Substitutions in a nanobody designed against an Aeromonas KfrA domain protein

The target was the KfrA N-terminal DNA-binding domain-containing protein from Aeromonas: MKSNNGLEKCYAAFQRLKEGKPELAKYKNLAPSAITLSVVSQEAGLDAGYLKPKREKHQPLITLINAYKNEIESPRTIKKRELESIKLAKDLGEEEIKSLKMQLDAALGRELLLVRQLQKLEEKIEELKKDLNTNILQY

The starting nanobody, numbered sequentially along its chain, was: QVQLQESGGGLVQAGGSLRLSCAASGSISSNDFVGWYRQAPGKQREFVAISHGGVAAYAGSVKGRFTISRDNAKNTVYLQMNSLEPEDTAVYYCNVITSRGAYWGQGTQVTVSA

Predicted structure:
Amino acid sequence: MKSNNGLEKCYAAFQRLKEGKPELAKYKNLAPSAITLSVVSQEAGLDAGYLKPKREKHQPLITLINAYKNEIESPRTIKKRELESIKLAKDLGEEEIKSLKMQLDAALGRELLLVRQLQKLEEKIEELKKDLNTNILQY
Amino acid sequence: QVQLQESGGGLVQAGGSLRLSCAASGSISSNDFVGWYRQAPGKQREFVAISHGGVAAYAGSVKGRFTISRDNAKNTVYLQMNSLEPEDTAVYYCNVITSRGAYWGQGTQVTVSA
Repeated sequence: MKSNNGLEKCYAAFQRLKEGKPELAKYKNLAPSAITLSVVSQEAGLDAGYLKPKREKHQPLITLINAYKNEIESPRTIKKRELESIKLAKDLGEEEIKSLKMQLDAALGRELLLVRQLQKLEEKIEELKKDLNTNILQY
Repeated sequence: QVQLQESGGGLVQAGGSLRLSCAASGSISSNDFVGWYRQAPGKQREFVAISHGGVAAYAGSVKGRFTISRDNAKNTVYLQMNSLEPEDTAVYYCNVITSRGAYWGQGTQVTVSA
């Protein structure tokens, strides 16, 4: 009866370790490849040697822990993570380009408004010059 | 409470294939452990396969021939059994381990004839 309780704790401990949410502070930043039978046993609050390969009831969890370690260290998994990292960098770069284009468009818009204002002022100056010349000629 | 019902068992010739299904009455979380066990006449129940978090592990006697999988949308666990041998003859049981406890199905008979 109570032996199943210890094994159940080990299943929960393995789950917490995989999620990066261990209860023991010393495992908080533990690399996934470092999740061992001893680590799972201790995270479960049990003796470091609690999970024993010779115990038949422990075999499913022990085999799963070993398979998890092998999957994480596989070349395929490493390549998949590298590709995901590249995709993230690409997405961030595309967002930065979009932001810079928006900033450039805004700056060009301000420049066009200033150019138009300058043109209006130049037209007004020419109008005043004509008025001044007309008045001079009247005397 | 999760209720489990296995199906897909039957009689098959050696070298053949079968796919077992295990339908769950409740939602199976991606955080639940799912597995298959088997019991031949006169023998103790033995581990066949277990899966958690997209990783699967198998007993040595079935590795390379059997594949455990799951469909969370259908709340169903599968066991694909290829290259079956007479020694695979057994009642196959589905198992789910949740935070609330372990649950078992009633079993489905697989018989492999020579």

All structures and changes in binding described here were computed, and none was measured.

The first variant combined I50S and A57V in CDR2 and was predicted to impair binding severely. In the starting design, Ile50 lay against the target's Tyr11, Pro60 and Leu64, and Ala57 against its Thr63 and Leu64. The variant could not be placed reliably, so its contacts were unknown. Serine may have given up nonpolar packing, or valine may have crowded the target helix.

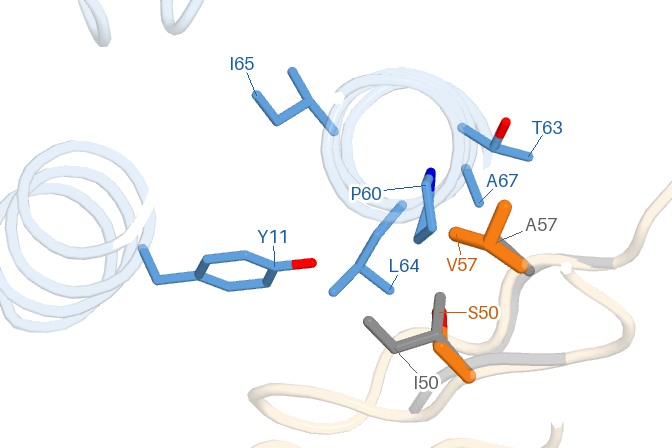
I50S and A57V on the earlier pose near target Tyr11, Pro60, Thr63 and Leu64, with old side chains gray, new ones orange and target residues blue. Throughout, dashed lines are the polar contacts of just the one model drawn; only those that persist from model to model count as bonds in the text.

With G53I, V55Y, A56S and A57V, also made from the starting design, the modelled interaction became much weaker. Val55 had rested on the target's Ala67, Tyr68 and Glu71, while Gly53 and Ala56 only grazed the surface. No dependable pose emerged, perhaps because CDR2 lacked room for so much added bulk.

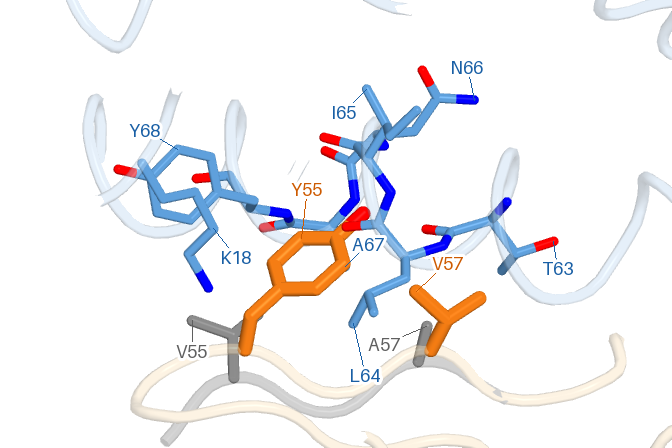
V55Y and A57V on the earlier pose, near target Thr63, Leu64, Ala67 and Tyr68.

Together, F33Y, V55L, A56T and A102S were predicted to improve binding, and this variant became the incumbent. In CDR1, Tyr33 kept phenylalanine's contacts with the target's Tyr11, Phe14 and Leu64 and added a hydrogen bond to the Tyr11 backbone. Leu55 still covered target Ala67 and Tyr68 but exchanged Glu71 for Phe14 and Leu64, more suitable neighbours for a hydrocarbon side chain. Thr56 and Ser102 made only glancing contact, and the binder's His52 stopped packing against target Lys18. The new bond and the leucine packing were plausible sources of the gain, though neither was tested alone.

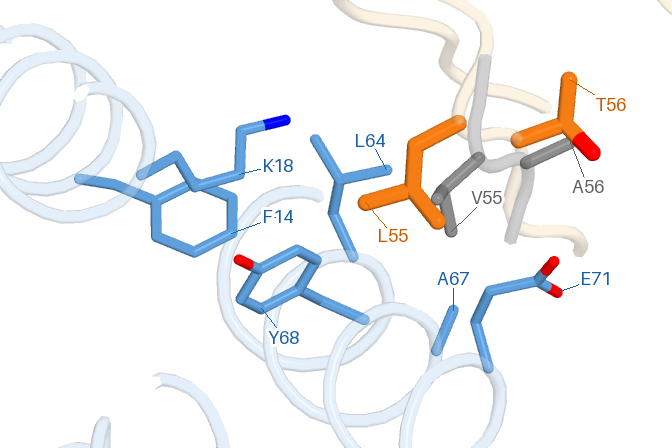
V55L and A56T beside target Phe14, Leu64, Ala67 and Tyr68.

Adding Y33M and I50S to this incumbent was predicted to destabilize the complex greatly. Tyr33 and Ile50 had both pressed on the target's Tyr11 and Leu64. The variant had no trustworthy placement, but a flexible methionine and a small polar serine would probably have covered that hydrophobic patch poorly.

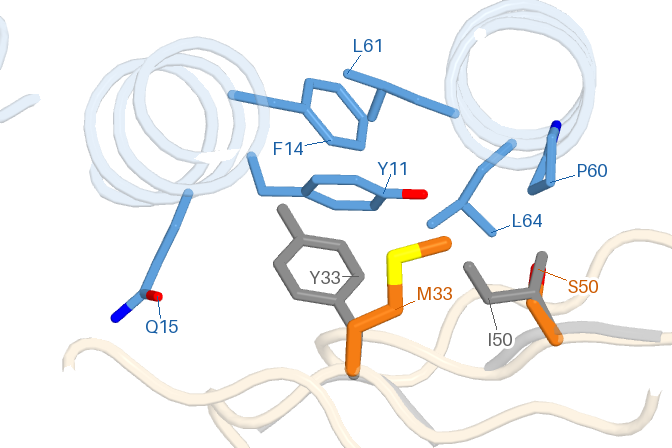
Y33M and I50S on the earlier pose, near target Tyr11, Phe14, Pro60 and Leu64.

N31G with Y58R left predicted binding essentially unchanged, and the incumbent stayed. Asn31 in CDR1 had leaned on the target's Gln15, whereas glycine merely brushed Gln15, Leu88 and Leu92. Binder position 58 skimmed target Thr63 as either tyrosine or arginine, and His52 regained its packing on target Lys18. Both substituted positions appeared tolerant, unless their effects cancelled.

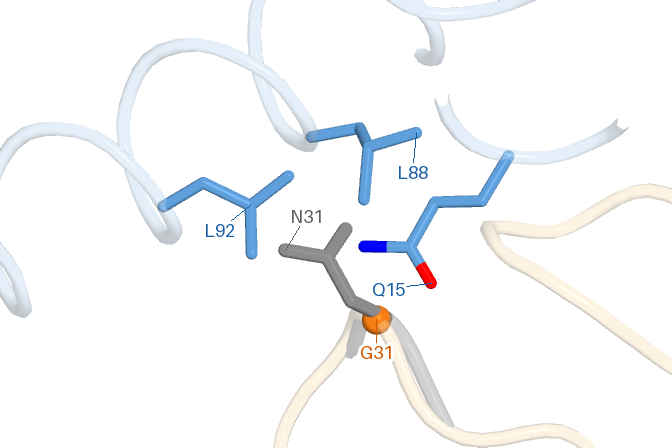
N31G near target Gln15, Leu88 and Leu92, with the old binder laid onto the new pose.

The variant carrying Y33N and A57M was expected to be a far weaker binder. Its position on the target was uncertain. Asparagine was probably too short and polar to replace the ring against target Tyr11, Phe14 and Leu64, and methionine may not have fitted where alanine had met Thr63 and Leu64.

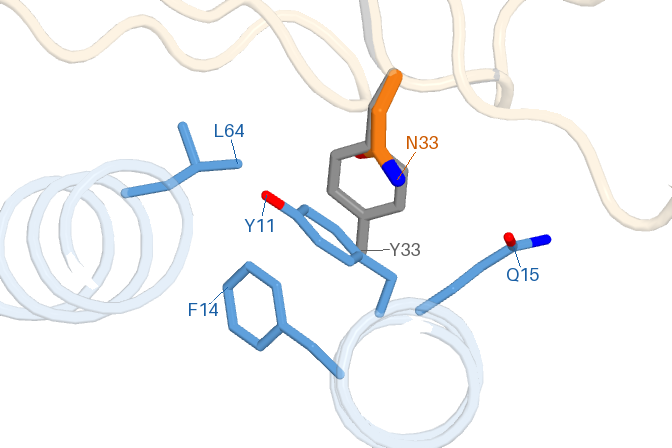
Y33N on the earlier pose, near target Tyr11, Phe14, Gln15 and Leu64.

Y33R, L55V, I97L and S102Y weakened the modelled interaction sharply and left no credible pose. Arginine put a charge where Tyr33 had met hydrophobic residues, and valine shortened the side chain that had reached target Phe14. In CDR3, Ile97 had packed against target Tyr11 and Ser102 had scarcely reached Glu8, so changes of shape there may also have contributed.

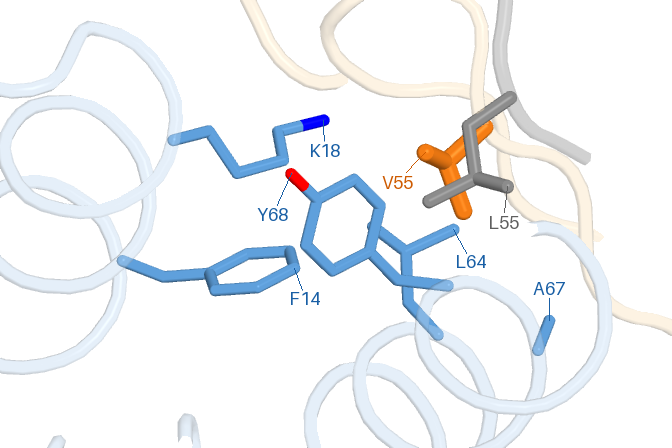
L55V on the earlier pose, near target Phe14, Leu64, Ala67 and Tyr68.

The combination of T56P, A57G, Y58R and I97L was predicted to impair binding heavily. Thr56 and Tyr58 had been marginal, but Ala57 had sat against target Thr63 and Leu64, and Ile97 against Tyr11. With no reliable structure, the cause stayed open. Adjacent proline and glycine could have distorted the CDR2 backbone, or leucine could have fitted target Tyr11 less well.

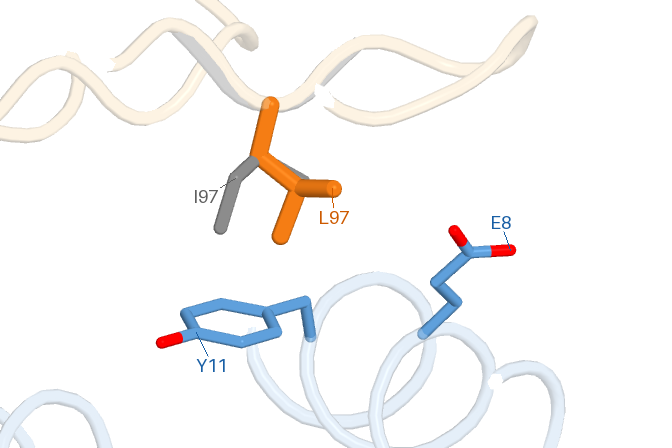
I97L on the earlier pose, near target Glu8 and Tyr11.

Y33F, H52G, L55V and T56A gave a variant expected to bind much more weakly. Three of the substitutions restored starting residues, while glycine removed the histidine that had packed on target Gln15 and hydrogen-bonded to Lys18. Unlike the starting design, this variant could not be positioned with confidence, which cast suspicion on the missing side chain at 52.

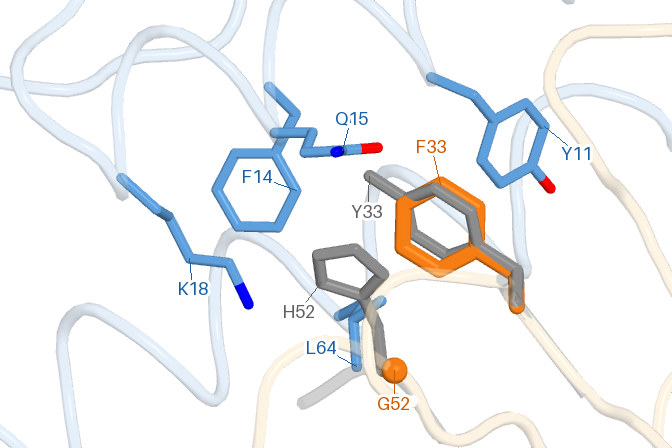
Y33F and H52G on the earlier pose, near target Tyr11, Phe14, Gln15 and Lys18.

With Y33R, I50R, L55I and A57S, the complex was predicted to be far less stable. All four original residues had touched the target's Leu64. New contacts could not be assigned, but burying two positive charges around that leucine and target Tyr11 would probably have been costly.

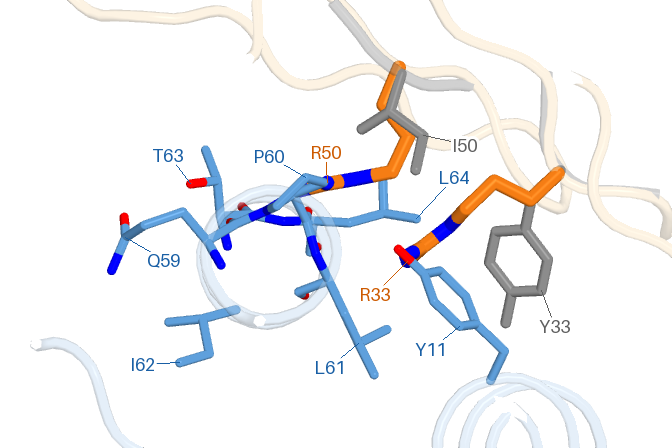
Y33R and I50R on the earlier pose, near target Tyr11, Pro60, Thr63 and Leu64.

Changing CDR2 with I50N, L55M, A57F and Y58N made the modelled interaction much weaker, with no clear binding arrangement. Asparagine brought a polar amide to the place where Ile50 had covered target Pro60 and Leu64, and phenylalanine required far more room than Ala57. Either could have mattered, as could the other two substitutions.

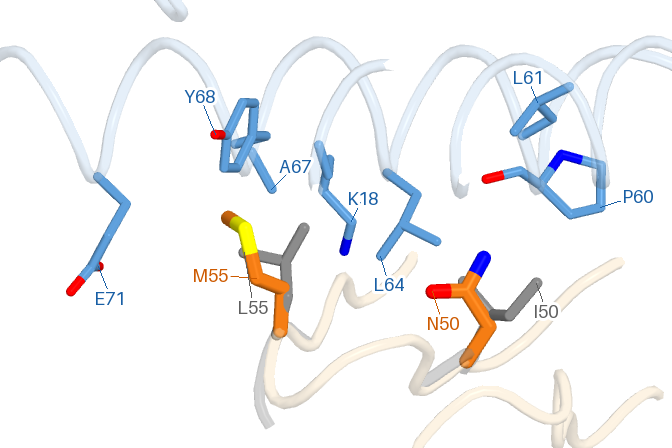
L55M and I50N on the earlier pose, near target Pro60, Leu64, Ala67 and Tyr68.

The pair Y33F and H52Y was predicted to destabilize the complex severely. Phenylalanine lacked the hydroxyl available for bonding to the target's Tyr11 backbone, and tyrosine enlarged the side chain beside its Gln15 and Lys18. No convincing pose was found. Since Phe33 had supported one in the starting design, crowding at 52 was a reasonable but unproven explanation.

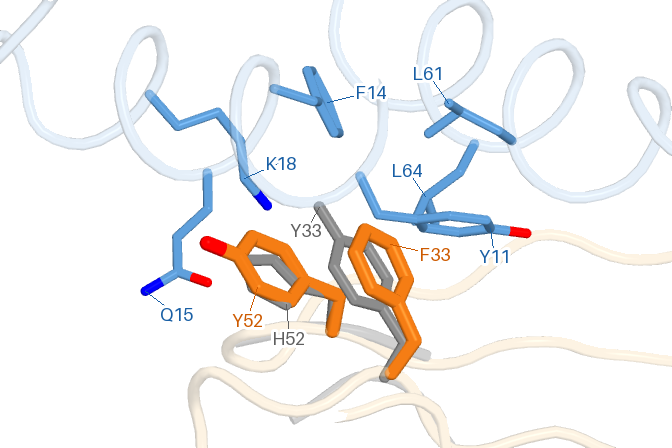
Y33F and H52Y on the earlier pose, near target Tyr11, Phe14, Gln15 and Lys18.

A nanobody with I50Y and I97V was expected to be a much weaker binder. Both isoleucines had contacted the target's Tyr11. The new geometry was unresolved, but tyrosine may have overfilled the space by target Pro60 and Leu64 while valine withdrew some packing from Tyr11.

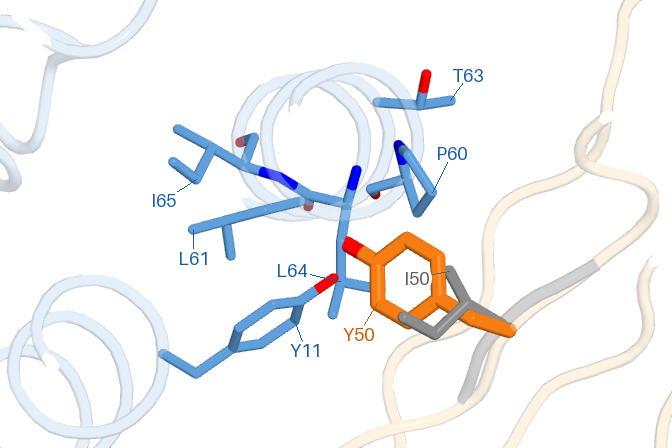
I50Y on the earlier pose, near target Tyr11, Pro60 and Leu64.

N31Q and L55V together were predicted to impair binding. Gln31 formed hydrogen bonds to target Gln15 and Glu19, where asparagine had simply rested on Gln15. Val55 held on to target Leu64, Ala67 and Tyr68 but lost Phe14. The new polar contacts may have been worth less than the lost hydrophobic one, although the two effects were not separated.

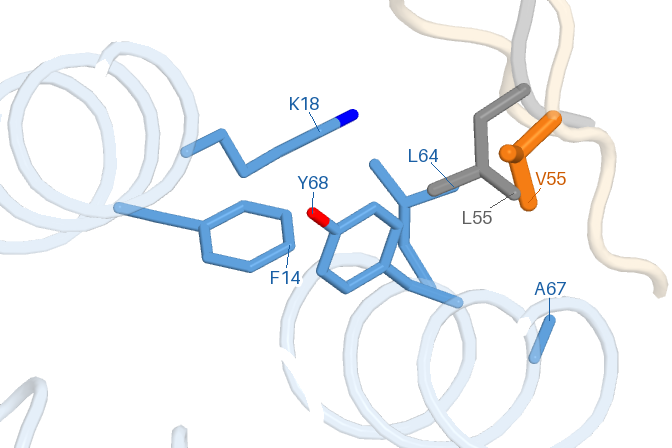
L55V beside target Phe14, Leu64, Ala67 and Tyr68.

With H52T and S99P, the modelled interaction became stronger, and the variant replaced the incumbent. His52 had packed on target Gln15 and bonded to Lys18, whereas the smaller Thr52 hydrogen-bonded to Gln15. The binder's Tyr33 also gained a hydrogen bond to Gln15, and Asn31 traded its packing there for a backbone hydrogen bond while picking up another bond to target Glu19. Threonine may have allowed this polar network to form. Position 99 made no lasting contact as serine or proline, but proline could have helped by stiffening CDR3.

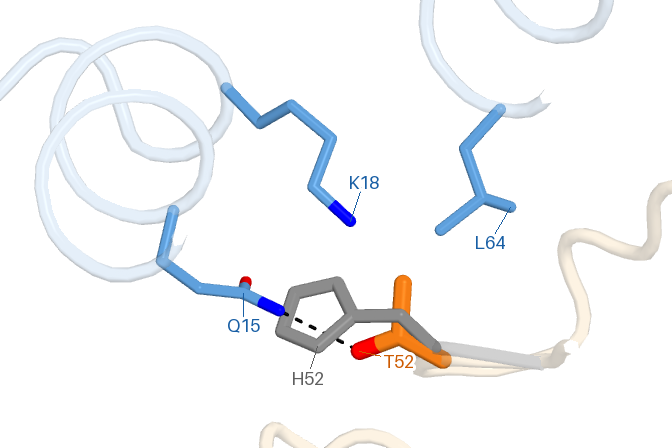
H52T beside target Gln15, Lys18 and Leu64.

Introduced into the new incumbent, Y33T, I50L, L55D and Y58F were predicted to impair binding greatly, and no reliable contacts could be read. Threonine probably could not reproduce the packing and hydrogen bonds of Tyr33. Aspartate placed a negative charge where Leu55 had met the target's largely nonpolar Phe14, Leu64, Ala67 and Tyr68.

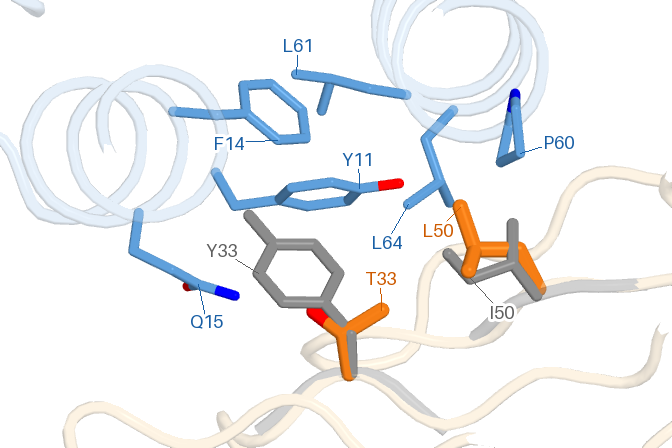
Y33T and I50L on the earlier pose, near target Tyr11, Phe14, Pro60 and Leu64.

The variant with Y33R, L55I, T56Y and S102G was expected to be a far weaker binder and had no well-defined pose. Thr56 and Ser102 had hardly touched the target, whereas Tyr33 and Leu55 had both packed on its Phe14 and Leu64. Losing the tyrosine ring was a likely cause, though the altered branching at 55 or added bulk at 56 could not be excluded.

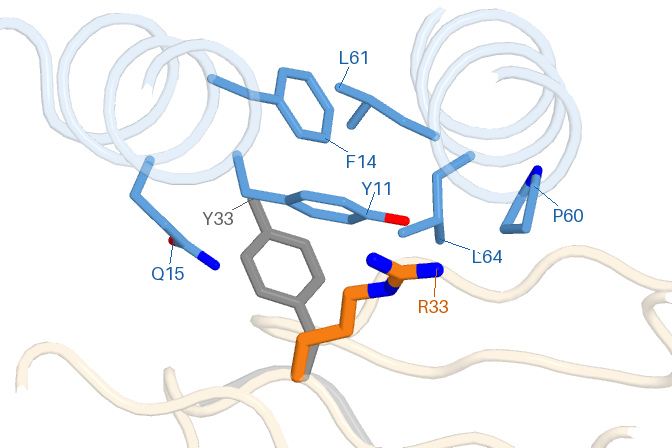
Y33R on the earlier pose, near target Tyr11, Phe14, Gln15 and Leu64.

The best design overall carried F33Y, H52T, V55L, A56T, S99P and A102S. It was expected to be a much stronger binder than the starting nanobody, with moderate confidence in its modelled interface.

Its sequence was: QVQLQESGGGLVQAGGSLRLSCAASGSISSNDYVGWYRQAPGKQREFVAISTGGLTAYAGSVKGRFTISRDNAKNTVYLQMNSLEPEDTAVYYCNVITPRGSYWGQGTQVTVSA

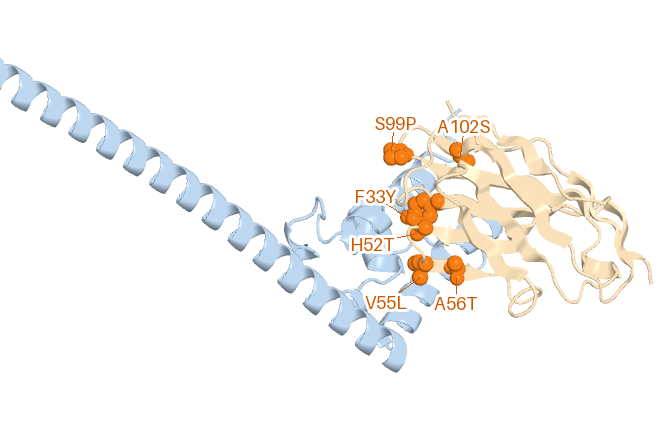
The whole final complex, with the target pale blue, the binder pale orange and side chains that differ from the start as orange spheres.

The predictions favored a binder that covered the target's helical surface around Tyr11, Phe14, Pro60 and Leu64 with closely fitted hydrophobic side chains. On the nanobody, that meant tyrosine at 33 for both packing and hydrogen bonding, isoleucine at 50, a leucine at 55 long enough to reach target Phe14, and a small alanine at 57. Ile97 added contact with target Tyr11, and the framework's Tyr37 and Phe47, never varied, covered target Pro60. Beside this patch, the favored arrangement had the binder's Asn31, Tyr33 and compact Thr52 hydrogen-bonding to target Gln15, with Asn31 also reaching Glu19.

The predictions disfavored variants with charged or small polar residues at binder positions 33, 50 or 55, bulky rings at 50, 55 or 57, or glycine or tyrosine at 52. Every variant that altered Ile50, Ala57 or Ile97 was expected to bind far more weakly, while the peripheral positions 56, 58, 99 and 102 accepted at least some change. Because substitutions always came in groups, these preferences remained inferences for any single position.